Engineer: Our target is a polymerase beta nucleotidyltransferase domain-containing protein from Bacillota, or possibly one domain of it.

Target sequence: MNFGISSKSMEMIINTLMGKKEIEKAAIFGSRSMGNYKNGSDIDIVVYGTYITQEIVNQLSIELNELLPLPYYFDIVHYEALTHDGLKEHIDKFSKTFYNIKS

Starting nanobody sequence: QVQLQESGGGLVQAGGSLRLSCAASERSIIFLRMGWYRQAPGKEREFVATIRPNGNTRYADSVKGRFTISRDNAKNTVYLQMNSLKPEDTAVYYCAALDLGSYVADIYWGQGTQVTVSS

Structure prediction before any mutation:
């Protein structure tokens, strides 16, 4: 499942995540995880890791939205920092993991 | 599960060459995308080079023309030939294996090997 994201773009996303050792897992959520997206829909990514800081989230957002030649808009959330029960429930139930550190 | 062990790092003068090796065990690398990343002090880990199962390669702009990634599937080993080394190449170099066959990128990291380039 490619979430409406090209293979070349997915490779850039994965390489960017690999640069931040604090990120242990990442998943797509929102409309792209449920298949009801349009071409201009944001890509909603949740990242997991107890050592992720807001600075890391901000850096990731800048890299994906402003620095890399990606034709998408990204919304990045840190799972362990979420306080909104509705969003946590959606992510728990419907997100699709695409990146996982095994060792 | 795949276990990765880097070797070949060391101290070298600017303009010199080194060859890094990444030996894999517990699993064949034949169907894995392999890569090298590096982390200099105070910086984030950055992409250096990758080689796909079909042999296709890609490099960071900063190393194109100087570094060559290769794989030897019979030895279950990946190499990084580094030529024309510069002080800014000083970093810990990490081997990575990416299993992309299940729609989830499962990432395996080695422990790293130090490369120090002196002027």

Where does the nanobody sit?

Analyst: Every structure and binding effect here is a computed estimate that would need confirming by experiment. Numbering runs sequentially along each chain, without an antibody scheme. The site spans the target's helical residues Glu11, Ile14, Asn15 and Met18, its strand from Thr97 to Ile101, and the following Lys102 and Ser103. The binder's CDR3 loop pairs with that strand through backbone hydrogen bonds, while arginines from CDR1 and CDR2 meet Glu11.

Engineer: Binder Ile107 rests against target Met18, Tyr99 and Ile101, with backbone hydrogen bonds to Asn100 and Lys102. How would Ile107→Met change engagement with the target?

Analyst: It is predicted to weaken engagement greatly, and the design has no reliable placement on the target. Methionine is also hydrophobic, but it is more flexible and lacks isoleucine's beta branch, which probably helps hold the strand's shape.

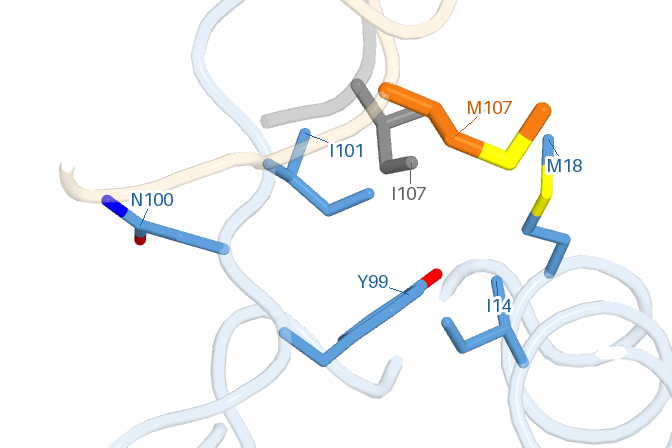
Ile107→Met is overlaid on the earlier pose near target Met18, Tyr99 and Ile101, with the old side chain gray, the new one orange and target residues blue. In every panel, a dashed line is a polar contact in that particular model; only those that persist from model to model count as bonds in the text.

Engineer: Binder Ala105 touches target Ile14, and its backbone pairs with Phe98 and Asn100. What would you expect Ala105→Asp to do to binding strength, if anything?

Analyst: Probably weaken it severely. No dependable complex is predicted. Aspartate would likely bring a charge against hydrophobic Ile14, giving up water with little in return.

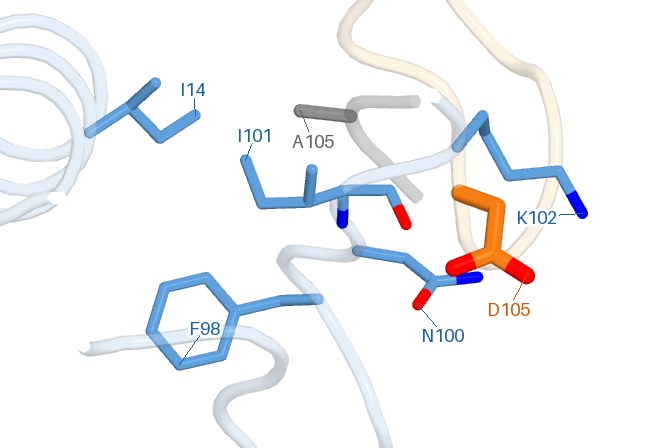
Ala105→Asp is overlaid on the earlier pose near target Ile14, Phe98 and Asn100.

Engineer: Binder Asp106 lies against target Lys102. Is the binder improved by Asp106→Trp?

Analyst: It appears not; predicted binding worsens sharply, and the binder's position becomes uncertain. The large indole may be hard to accommodate, and the mutation removes a negative charge that may suit the neighboring lysine.

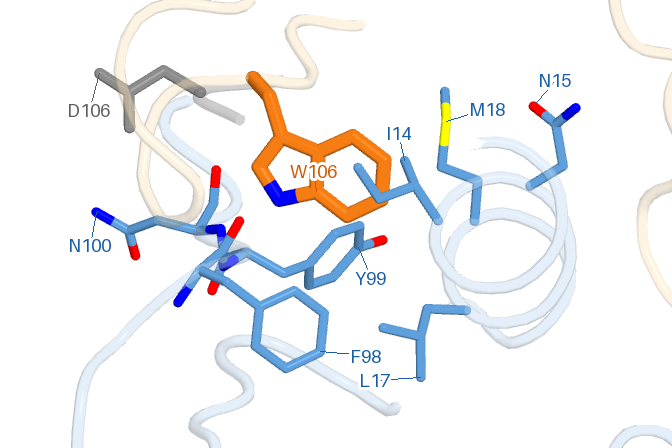
Asp106→Trp is overlaid on the earlier pose with target Ile14, Met18, Phe98 and Tyr99.

Engineer: Suppose the best design so far, still the starting one, acquires Ala105→Ser, at the methyl group facing target Ile14. Which way would binding move?

Analyst: Downward, most likely, and a long way. The prediction settles on no clear arrangement. Serine adds only a hydroxyl, so together with aspartate it suggests that this spot tolerates little extra polarity or size.

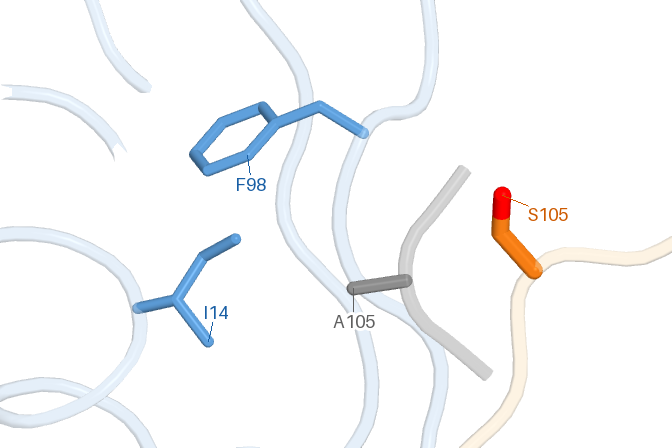
Ala105→Ser is overlaid on the earlier pose beside target Ile14 and Phe98.

Engineer: Binder Val104 contacts target Thr97 and Phe98. Compare the Val104→His design with the best so far: which binds more tightly?

Analyst: The best design so far, by a wide predicted margin. Histidine's contacts cannot be assigned with confidence. Valine is compact and favors an extended backbone, so a polar ring plausibly fits less well where the strand pairing begins.

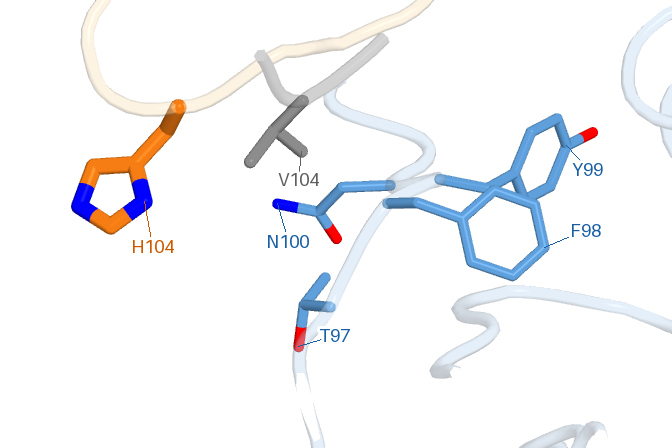
Val104→His is overlaid on the earlier pose along target Thr97 through Asn100.

Engineer: Back to binder Ile107, among target Met18, Tyr99 and Ile101. Up, down or flat: how does Ile107→Tyr affect binding?

Analyst: Down, steeply, in the prediction, with no trustworthy bound structure. Tyrosine's long ring and hydroxyl may not fit the hydrophobic space between the target's helix and strand.

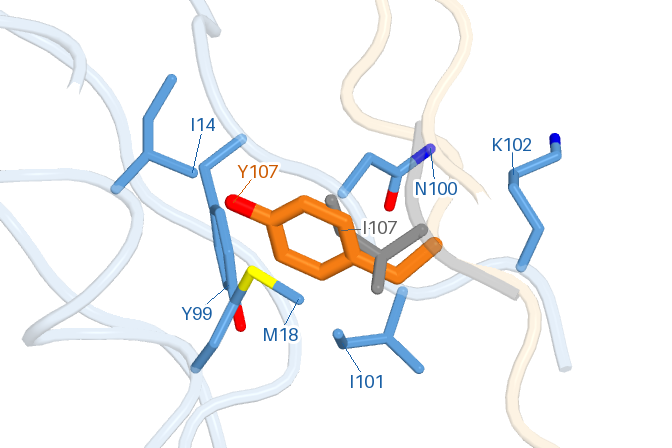
Ile107→Tyr is overlaid on the earlier pose near target Met18, Tyr99 and Ile101.

Engineer: Binder Tyr108 leans on target Lys102. How would Tyr108→Glu change engagement?

Analyst: It weakens modelled engagement greatly and leaves the placement unresolved. Glutamate could in principle pair with lysine, but a ring offers a broad surface for lysine's hydrocarbon chain, and that may matter more here.

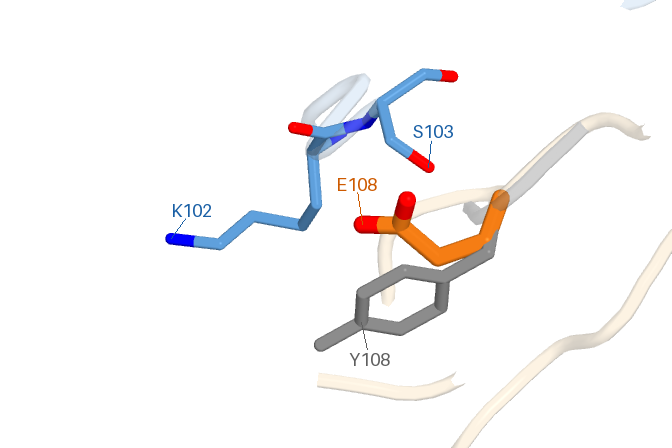
Tyr108→Glu is overlaid on the earlier pose beside target Lys102 and Ser103.

Engineer: What would you expect from Ile107→Trp, replacing the binder side chain that meets target Met18, Tyr99 and Ile101?

Analyst: Probably much weaker binding, with no convincing complex predicted. Methionine, tyrosine and tryptophan all reach farther than isoleucine and lack its beta branch. I infer that this position needs a particular shape as well as hydrophobicity.

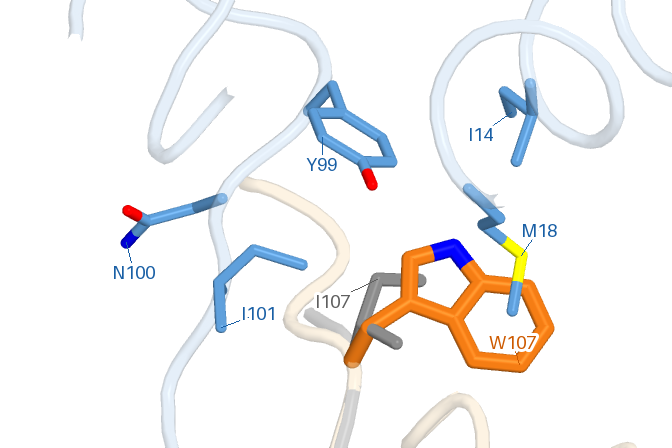
Ile107→Trp is overlaid on the earlier pose near target Ile14, Met18, Tyr99 and Ile101.

Engineer: Binder Leu98, in CDR3, also touches target Met18. Is the binder improved by Leu98→Trp?

Analyst: It appears not; computed binding is far worse, and no reliable contacts emerge. Binder Tyr37, Ile107 and Trp109 already surround that methionine, so there may be no room for another large ring.

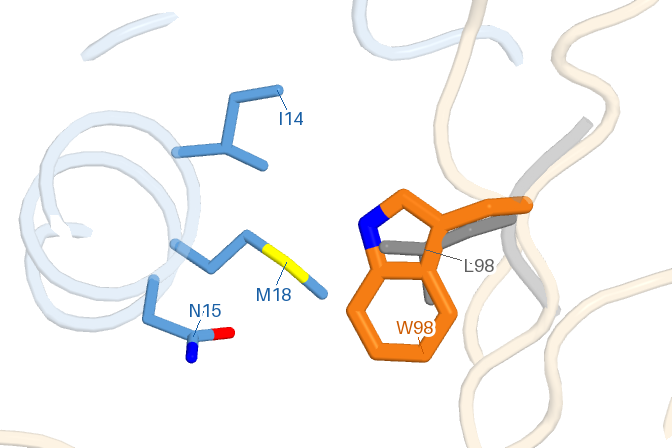
Leu98→Trp is overlaid on the earlier pose near target Ile14, Asn15 and Met18.

Engineer: Binder Arg33, in CDR1, lies against target Glu11 and forms a salt bridge with it. If the best design so far acquires Arg33→Lys, which way would binding move?

Analyst: Upward, according to the prediction, so this becomes the best design so far. Lysine keeps the salt bridge without arginine's additional packing. Its smaller charged group may fit more comfortably at a glutamate that the binder's CDR2 arginines also approach.

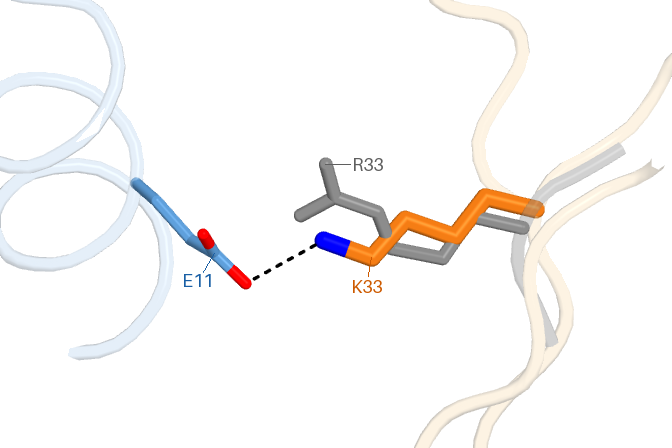
Arg33→Lys is shown with target Glu11.

Engineer: Binder Asn54, in CDR2, has no steady contact with the target. Compare the Lys33 design with and without Asn54→Asp: which binds more tightly?

Analyst: The one with Asn54→Asp is predicted to, and the mutation is carried forward. Aspartate makes no lasting target contact either, so the contacts do not explain the gain.

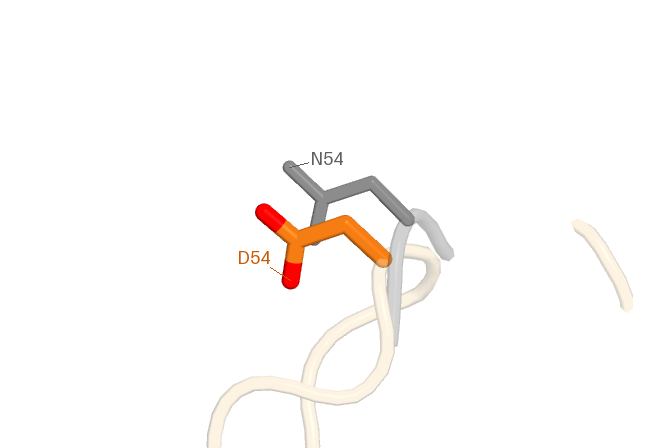
Asn54→Asp is shown with no target residue close enough to draw.

Engineer: Binder Arg52 forms a salt bridge with target Glu11 in the starting design, but only grazes it in the best design so far. Up, down or flat for Arg52→Lys?

Analyst: Flat. Predicted binding is about the same, so Arg52 stays. Lysine likewise only brushes Glu11, and exchanging positive side chains probably matters little at such a marginal contact.

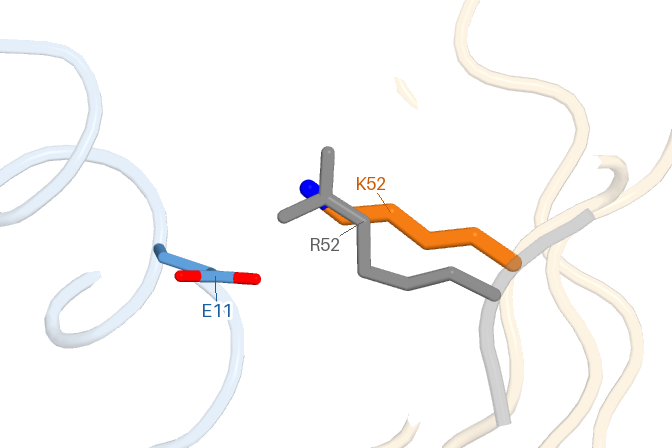
Arg52→Lys is shown with target Glu11.

Engineer: Binder Gly101, in CDR3, makes no persistent target contact. How would Gly101→Ser change engagement?

Analyst: It strengthens predicted engagement, and Ser101 joins Lys33 and Asp54 in the best design so far. Serine gains no steady contact that would account for this. It might restrain the loop, being less flexible than glycine, but that is conjecture.

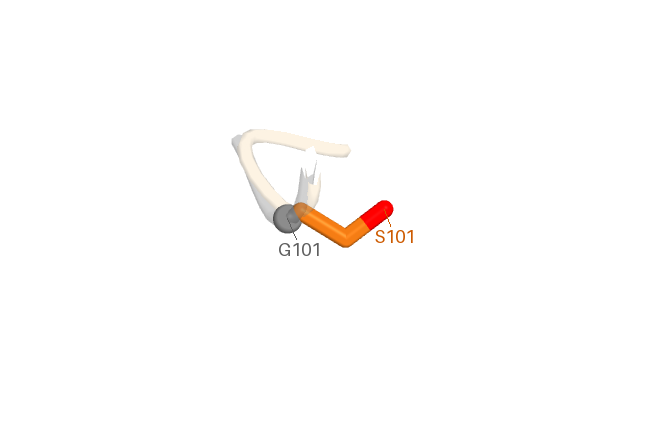
Gly101→Ser is shown with no target residue close enough to draw.

Engineer: Binder Asp106 still sits against target Lys102. What would you expect Asp106→His to do to binding, if anything?

Analyst: Probably weaken it, so Asp106 stays. In the model, histidine still touches Lys102 and binder Val104 gains contact with target Tyr99, but binder Trp109 loses its backbone hydrogen bond to target Ser103. As with tryptophan, replacing a small acid with a ring may disturb the paired backbones or forfeit attraction to the lysine.

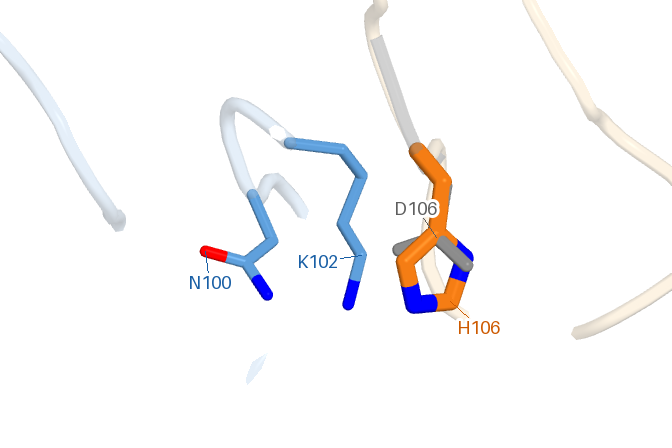
Asp106→His is shown with target Asn100 and Lys102.

Engineer: Is the binder improved by Tyr108→Thr, which replaces its ring alongside target Lys102?

Analyst: It appears not; predicted binding falls sharply, and the bound arrangement is uncertain. Threonine generally suits strands, but like glutamate it lacks an aromatic face, which supports the idea that the ring matters.

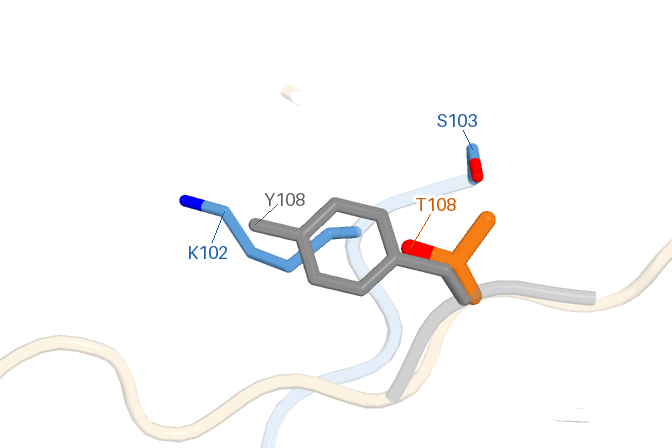
Tyr108→Thr is overlaid on the earlier pose beside target Lys102 and Ser103.

Engineer: Suppose the best design so far acquires Val104→Pro, where valine touches target Thr97 and Phe98. Which way would binding move?

Analyst: Far downward, the prediction suggests. Proline keeps those contacts, but binder Ala105 loses its packing against target Ile14, as does binder Glu44 against target Lys20. The backbone hydrogen bond from binder Trp109 to target Ser103 also goes. Proline, like histidine, favors strands less than valine does, and its constrained backbone may shift the whole segment.

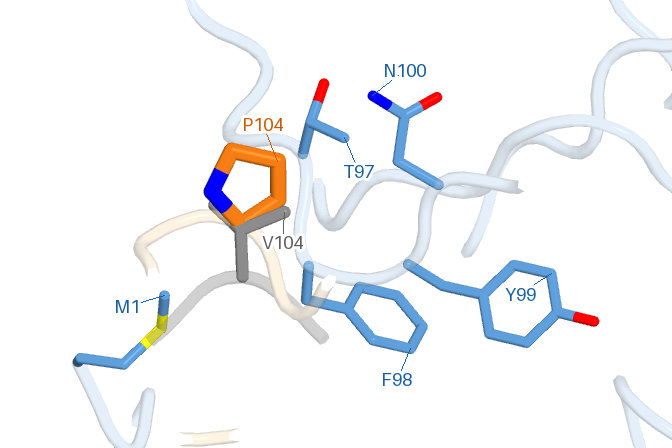
Val104→Pro is shown with target Met1 and Thr97 through Asn100.

Engineer: Which design is best overall?

Analyst: The one carrying Arg33→Lys, Asn54→Asp and Gly101→Ser. Its predicted binding is far better than the starting design's, and its interface is modelled with confidence.

Final sequence: QVQLQESGGGLVQAGGSLRLSCAASERSIIFLKMGWYRQAPGKEREFVATIRPDGNTRYADSVKGRFTISRDNAKNTVYLQMNSLKPEDTAVYYCAALDLSSYVADIYWGQGTQVTVSS

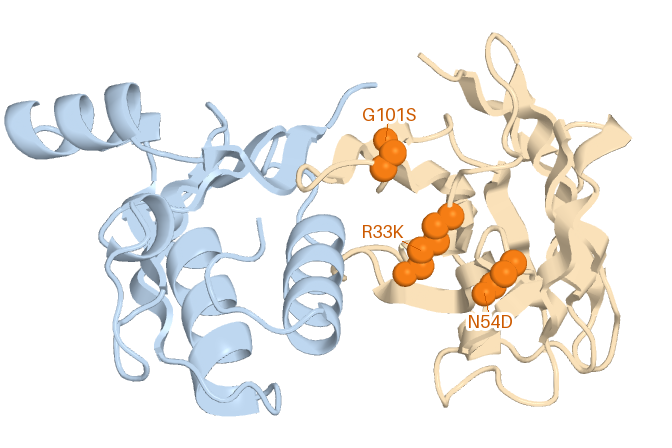
The whole final complex shows the target in pale blue and the binder in pale orange, with side chains that differ from the start as orange spheres.

Engineer: So what does this target want from a binder?

Analyst: The predictions favor a strand whose backbone, at binder Ala105, Ile107 and Trp109, pairs with target Phe98, Asn100, Lys102 and Ser103. Along the binder they favor branched Val104, tiny nonpolar Ala105 against target Ile14, and Ile107 with Leu98 against target Met18. Small, acidic Asp106 and aromatic Tyr108 suit the target's Lys102.

At target Glu11 they favor positive partners, with salt bridges from binder Lys33 and Arg58. Binder Asp54 and Ser101 are preferred despite making no steady target contact. The modelled framework also takes part, though no mutation tests it: Tyr37 hydrogen-bonds to target Asn15, Glu44 forms a salt bridge with target Lys20, and Arg45 bonds to the target backbone at Met18 and Gly19.

The predictions argue against larger side chains at binder positions 98 and 107, polar ones at 105, histidine or proline at 104, aromatic rings at 106, and losing the ring at 108.